# Editing a minibinder against a Chloroflexota nitroreductase

The target, a nitroreductase from Chloroflexota (possibly one domain of it): MQFRFNVIRVISKIHGYIYSGSGGRIGKKLGNQDIALLTTIGRKSGKRRNVPLAVIGHEEKYLIIGSFGGSPVHPAWFLNVESNPDVQIRLGSKVINASASIIRKSDDEYEKLWNKAVSVYQGFDSYKRATDREIPIIVLSPEN

The starting binder, 64 residues long: QMSYEQQVLMTLLDQMEELAEVMNNDDEGDDGDDDDDEEKREKLMEKMMDFMDENGMDFIMAAQ

Predicted structure:
Amino acid sequence: MQFRFNVIRVISKIHGYIYSGSGGRIGKKLGNQDIALLTTIGRKSGKRRNVPLAVIGHEEKYLIIGSFGGSPVHPAWFLNVESNPDVQIRLGSKVINASASIIRKSDDEYEKLWNKAVSVYQGFDSYKRATDREIPIIVLSPEN
Amino acid sequence: QMSYEQQVLMTLLDQMEELAEVMNNDDEGDDGDDDDDEEKREKLMEKMMDFMDENGMDFIMAAQ
Repeated sequence: MQFRFNVIRVISKIHGYIYSGSGGRIGKKLGNQDIALLTTIGRKSGKRRNVPLAVIGHEEKYLIIGSFGGSPVHPAWFLNVESNPDVQIRLGSKVINASASIIRKSDDEYEKLWNKAVSVYQGFDSYKRATDREIPIIVLSPEN
Repeated sequence: QMSYEQQVLMTLLDQMEELAEVMNNDDEGDDGDDDDDEEKREKLMEKMMDFMDENGMDFIMAAQ
């Protein structure tokens, strides 16, 4: 079981390396899924941390999902966002500063946003069923 | 026998080694054409992404 998450972590690093190293030309899509490269500030190290994530357009904003494949623990990027909501997103060749808002299961809009995410990638429901952890939704608001 | 996850990882690590070799040739400072090396890097990056798209989708989406 731990080996699978180690594989996932390495693959994620490779994807991020390609996405960033190609200036966003390579790695911006996986199948039909749009991919953002999210940059957060590590809550312990203070270093910039990149992670490629499925991204869903929503009005003038973007959604990312803290599913971590149904893991019982939150992904590190989510903990970084909780600590510092000022993030950067690469969308292809375009790089945007954004502010993160966390939408939890207790929030009124959670179910609407969750259903939108599932409509883009049905696997999110499988991840939700695989864990008792409340999977957060993050709304990224572009900053001028 | 290697699991599907191990096979996917091994393939990507082999491709990363190949990519590193292309980058090390740039460091030699030869009389070669740097555009050829950039093209080789980009083609290899595209090959790796195609491989991940075909074989690694569940892993990559699970990294969310």

## The site

The three-helix binder covers a largely hydrophobic helical surface that includes the target's Phe3, Val7, Ile11, Ile14 and Ile18, along with a loop bearing Ile26 and Leu30. The target's Arg4 and Arg25 offer positive charges, and its backbone at Ala54 and Gly69 hydrogen-bonds to the binder's C-terminal end.

All structures here, and all gains, losses and ties, are computed rather than measured. Each design adds edits to the baseline, the best binder so far.

## The hydrophobic face and its rim

The first design combines Q6E and M57D. By the model's reckoning, it binds about as well as the baseline, which is retained. In helix 1, Glu6 rests against the target's Phe3 as glutamine did. In helix 3, Asp57 gives up methionine's contact with the target's Leu30, suggesting that this contact is dispensable here.

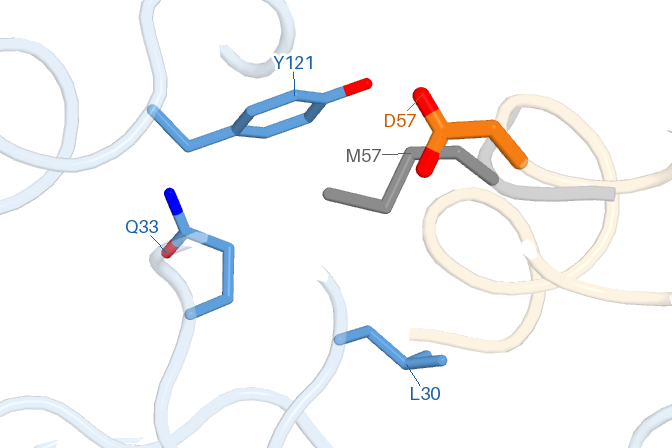
M57D near the target's Leu30, Gln33 and Tyr121, with the old side chain gray, the new one orange and target residues blue. Throughout, dashed lines are the polar contacts of just the one model drawn; some don't hold up in repeat predictions, and the text doesn't count them.

With D37N and F59L, the baseline is predicted to be outperformed, and both edits carry forward. Position 37 in helix 2 makes no lasting target contact either way. In helix 3, Leu59 keeps phenylalanine's contacts with the target's Ile8 and Ile11 but leaves Arg4, against which the binder's Glu5 now packs. A smaller hydrophobic side chain may fit more easily, although neither edit is tested alone.

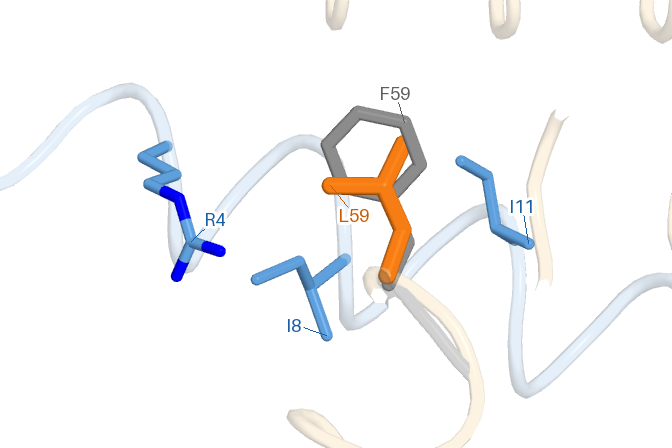
F59L beside the target's Arg4, Ile8 and Ile11.

Next come D53E and I60V. The modelled interaction benefits greatly, making this the new baseline. The longer Glu53 in helix 2 keeps aspartate's hydrogen bond to the target's Gly31 backbone and adds packing on Leu30. Val60 in helix 3 touches the target's Ile11 and Leu30 as isoleucine did, with one carbon fewer.

Nearby, the binder's Asp58 gains a salt bridge to the target's Arg4, Leu59 reaches that same arginine, and Met61 meets the target's Leu30. Although helix 2 loses some packing, the pair may let helix 3 seat better.

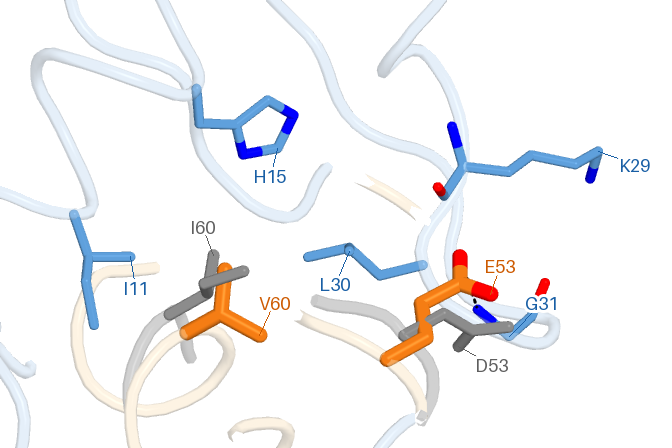
I60V and D53E among the target's Ile11, His15, Leu30 and Gly31.

Together, Q6E, E42V and F51Y leave the predicted hold on the target tighter, and all three join the baseline. Glu6 still touches the target's Phe3, and position 51 in helix 2 has no regular partner. Val42, also in helix 2, keeps glutamate's packing on the target's Ile26 but forfeits its salt bridge to Arg25. The binder's Glu53 also loses its hydrogen bond. Valine may suit the nonpolar isoleucine, but the contacts do not clearly explain the gain.

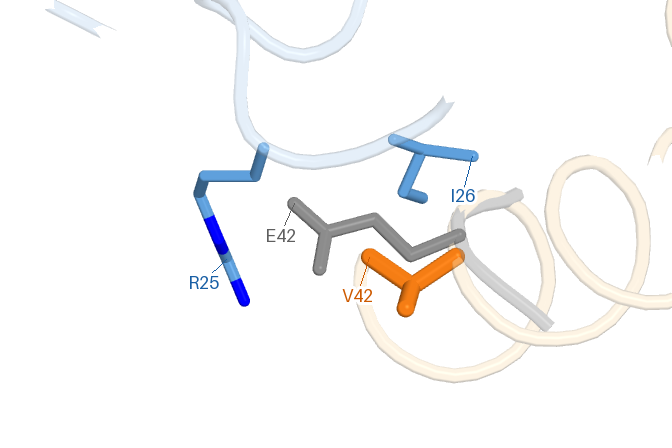
E42V next to the target's Arg25 and Ile26.

## The outer surface and connecting loop

Carrying Q15M and E28A, the computed complex appears about as stable as the baseline, so neither edit is kept. Both helix 1 positions lack steady contact with the target before and after, which fits their tolerance. The binder's Gln64 adds a hydrogen bond to the target's Leu53 backbone without evident benefit.

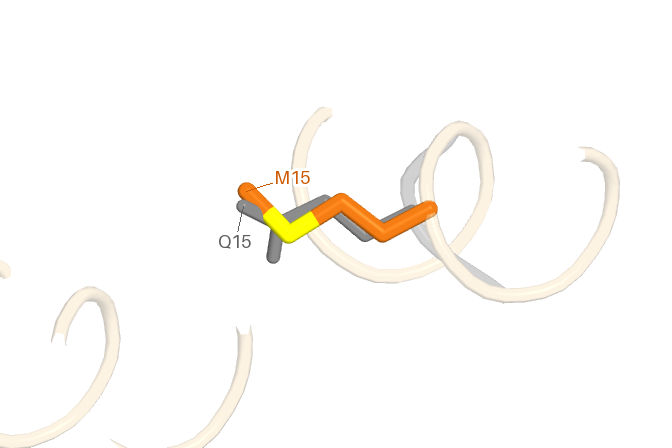
Q15M, with no target residue close enough to draw.

The design with Q1H and N55D is, by the model's reckoning, a weaker binder than the baseline. Neither the N-terminal residue nor position 55 in helix 2 engages the target, before or after. The binder's Glu53 regains its hydrogen bond, but Asp58 loses its salt bridge to the target's Arg4. A new negative charge near Asp58 might disturb it indirectly.

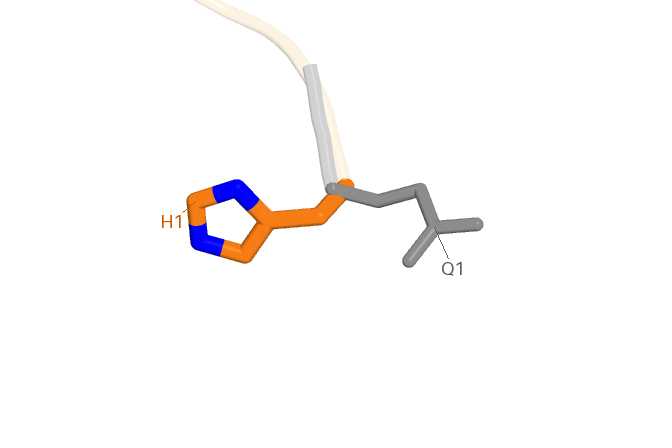
Q1H, with no target residue within drawing range.

If D30G, D31G and D36E go ahead, the baseline is expected to be roughly matched, and it stays in place. These edits remove two charges from the binder's connecting loop and lengthen an acidic side chain in helix 2. None of the old or new residues settles against the target, which probably explains the tie.

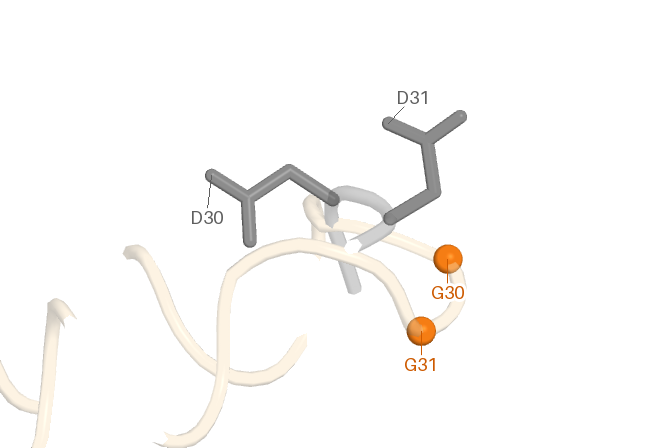
D30G and D31G, with no target residue near enough to show.

## The helical core and C-terminal end

With L19A and M49L, the predicted interaction suffers badly, and no reliable binding arrangement emerges. In the baseline, Leu19 in helix 1 lies against the target's Tyr17, while Met49 in helix 2 spans its His15, Ile18, Ile26 and Gly27. Alanine shortens the first side chain, and branched leucine may fail to follow methionine's flexible path. Either could be responsible.

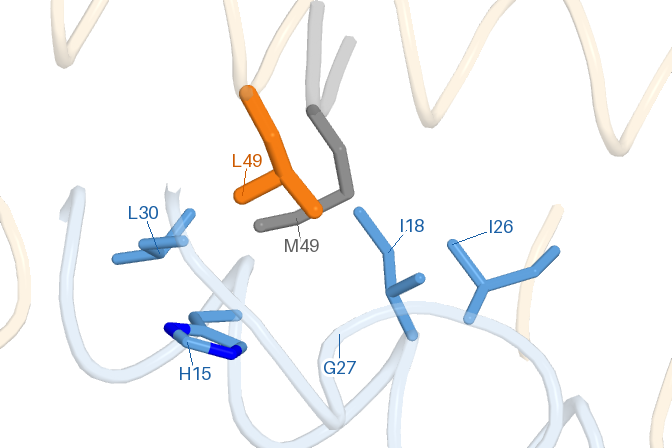
M49L amid the target's His15, Ile18, Ile26, Gly27 and Leu30.

E53A and Q64W leave the modelled hold far looser, with the binder's placement uncertain. Glu53 normally packs against the target's Leu30. The terminal Gln64 lies against the target's Leu53 and Ala54, hydrogen-bonding to the latter's backbone. Alanine has less reach than glutamate, and tryptophan may be too bulky for glutamine's place.

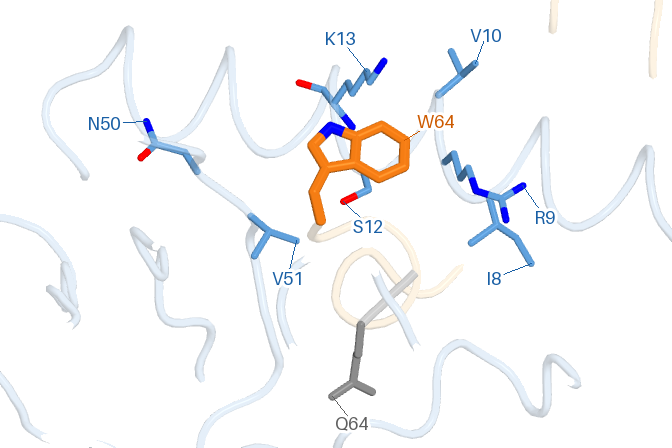
Q64W laid onto the earlier design's pose, near the target's Ile8, Arg9, Ser12 and Val51.

Carrying E6Y, A62P and Q64F, the complex appears far less stable in the prediction and has no dependable geometry. The edits replace Glu6, beside the target's Phe3, and two C-terminal residues that make hydrogen bonds. The baseline's Ala62 packs on the target's Ile8 and Tyr127, and its backbone bonds to Gly69 and Tyr127. Proline restricts the backbone and lacks an amide hydrogen, while phenylalanine lacks Gln64's polar group, so both are plausible causes.

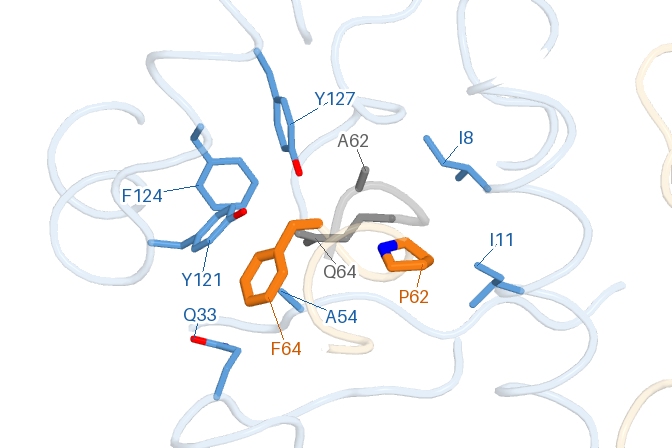
Q64F and A62P near the target's Ile8, Ala54, Tyr121 and Tyr127.

By the model's reckoning, E6V, L12Y and E38D make a much weaker binder, one that cannot be positioned with confidence. In the baseline, Glu6 touches the target's Phe3, Leu12 in helix 1 meets its Ile11, and Glu38 in helix 2 only grazes its Arg25. Tyrosine could crowd the hydrophobic center, though the other edits may contribute.

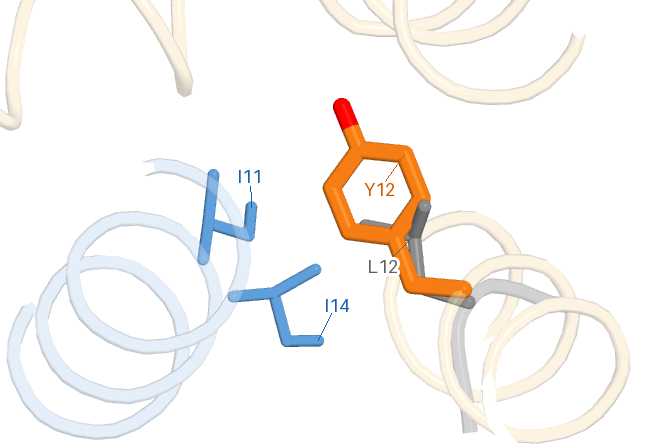
L12Y beside the target's Ile11 and Ile14.

If E5Q, D58V and A62Y are made, the baseline is predicted to remain much the better binder. Glu5 in helix 1 and Asp58 both pair with the target's Arg4, whereas their uncharged replacements lose steady contact altogether. The binder adopts a different pose, with Tyr62 contacting the target's Ile8, Ile11, Ser12, His15, Leu30 and Pro52. A new hydrogen bond to His15 apparently cannot make up for the lost salt bridges and alanine's backbone bonds.

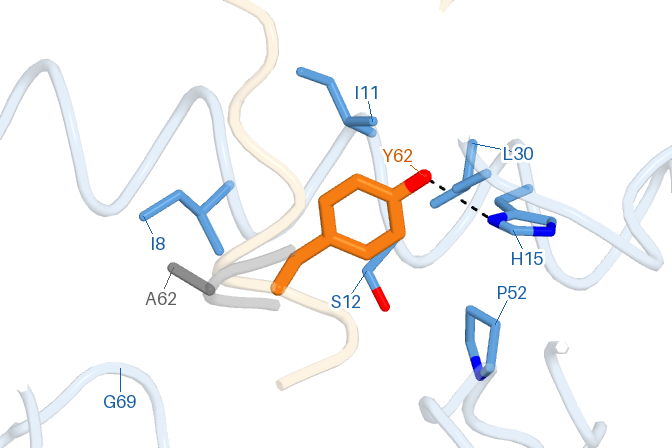
A62Y among the target's Ile8, Ile11, Ser12, His15, Leu30 and Pro52.

With E53S and A63V, the computed interaction suffers greatly. Ser53 still touches the target's Leu30 and gains a hydrogen bond to the Gly31 backbone. Val63 in helix 3 adds the target's Ile8 to alanine's contact with Ser12. Farther away, the binder loses packing on the target's Phe3, Tyr17 and Gly21. The extra bulk may shift the binder, but the contacts hardly account for so large a drop.

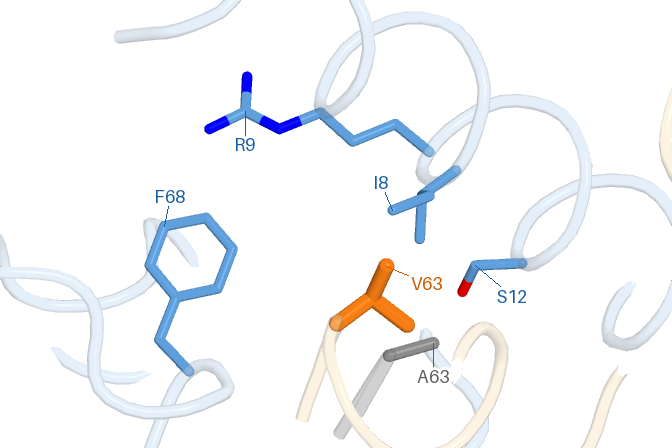
A63V near the target's Ile8, Arg9, Ser12 and Phe68.

E6P and Q64D leave the predicted hold much looser, with no trustworthy pose. Proline may distort helix 1 where Glu6 meets the target's Phe3. Aspartate, shorter than glutamine and charged, may be unable to reproduce Gln64's hydrogen bond to the target's Ala54.

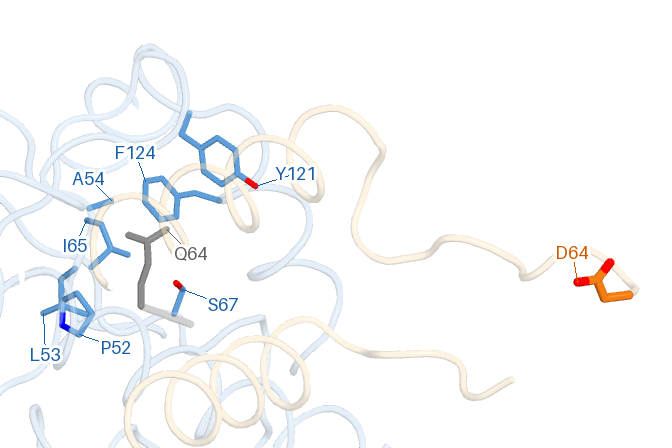
Q64D laid onto the earlier design's pose, near the target's Pro52, Leu53, Ala54 and Ser67.

## Contacts around the target's Ile26 and Leu30

Carrying E46F and V60I, the modelled complex appears much less stable than the baseline, and its arrangement is uncertain. Glu46 in helix 2 ordinarily lies against the target's Ile26, and Val60 against its Ile11 and Leu30. Both replacements are larger. Isoleucine occupies position 60 in the starting complex, so its return may not explain the whole loss.

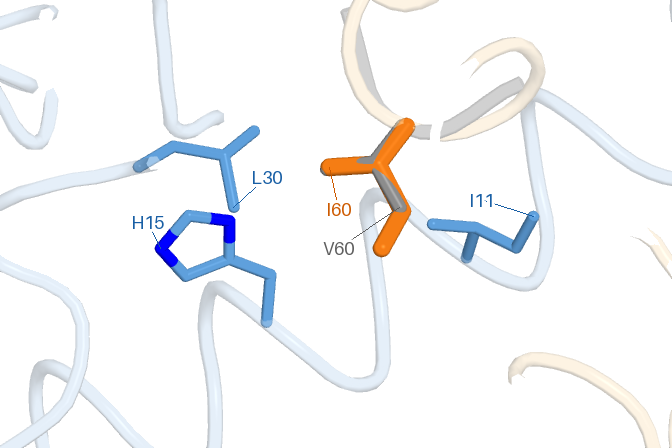
V60I beside the target's Ile11, His15 and Leu30.

The E46K and V60Y design is, by the model's reckoning, a far weaker binder. Lys46 only brushes the target's Ile26. Tyr60 keeps valine's partners, reaches the target's Ser12 and hydrogen-bonds to its His15. However, the binder's Glu5 loses its packing on the target's Arg4, Asp58 loses its salt bridge, and Leu59 leaves the target's Ile11. The ring may displace helix 3, although the charge reversal could also matter.

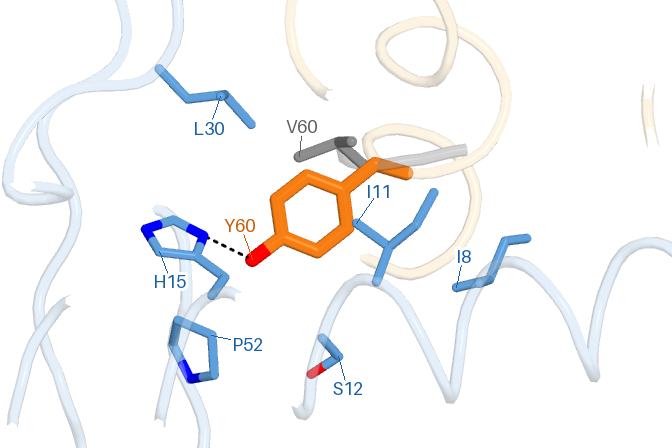
V60Y among the target's Ile11, Ser12, His15 and Leu30.

If E6Y, L9V and M61L go ahead, the baseline is expected to be the better binder. In helix 1, Tyr6 still meets the target's Phe3, and Val9 retains leucine's contacts with its Val7 and Val10. In helix 3, Leu61 keeps the target's Leu30 and Tyr121 but loses methionine's contact with Gln33, while the binder's Leu59 slips off the target's Ile8. Shorter side chains may fill these spaces less well.

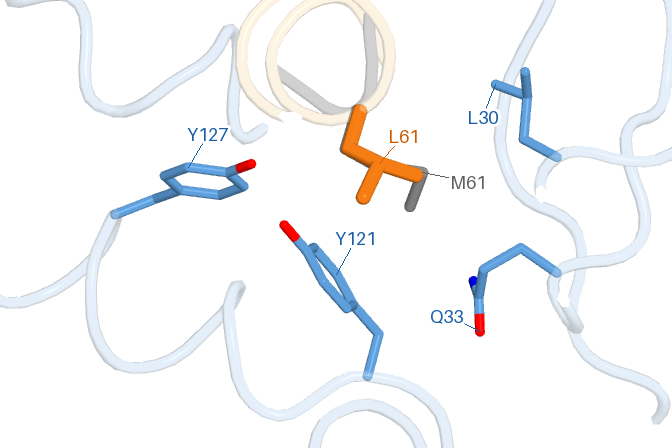
M61L near the target's Leu30, Gln33, Tyr121 and Tyr127.

## The complete interface

The best design carries Q6E, D37N, E42V, F51Y, D53E, F59L and I60V. It has a confidently modelled interface and is predicted to bind far better than the starting binder.

Its sequence is: QMSYEEQVLMTLLDQMEELAEVMNNDDEGDDGDDDDNEEKRVKLMEKMMDYMEENGMDLVMAAQ

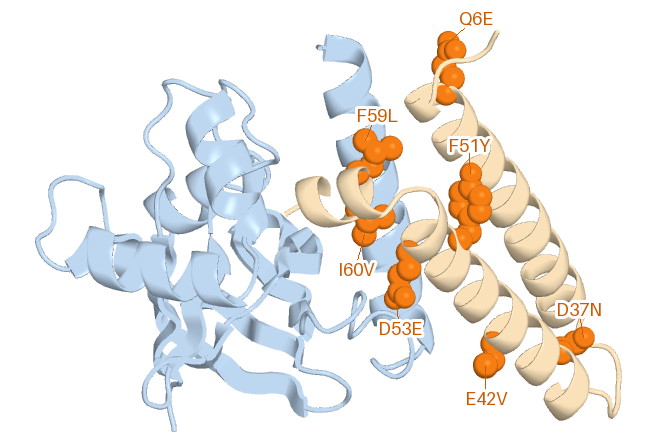
The whole final complex, with the target pale blue, the binder pale orange and side chains that differ from the start shown as orange spheres.

Because the edits come in groups, preferences at single positions remain inferences. The predictions favor aliphatic side chains over the target's hydrophobic face: the binder's Leu9, Leu12 and Leu19 in helix 1, flexible Met49 in helix 2, and Leu59, compact Val60 and Met61 in helix 3. They favor acidic binder residues at 5 and 58 facing the target's Arg4, and glutamate at 46 and 53 against its Ile26 and Leu30. The salt bridge to the target's Arg25 appears expendable.

At the binder's C-terminal end, the predictions favor small alanines at 62 and 63 and a hydrogen-bonding glutamine at 64. They argue against aromatic rings at 12, 60, 62 and 64, proline at the interface, and new contacts that come at the expense of the established fit.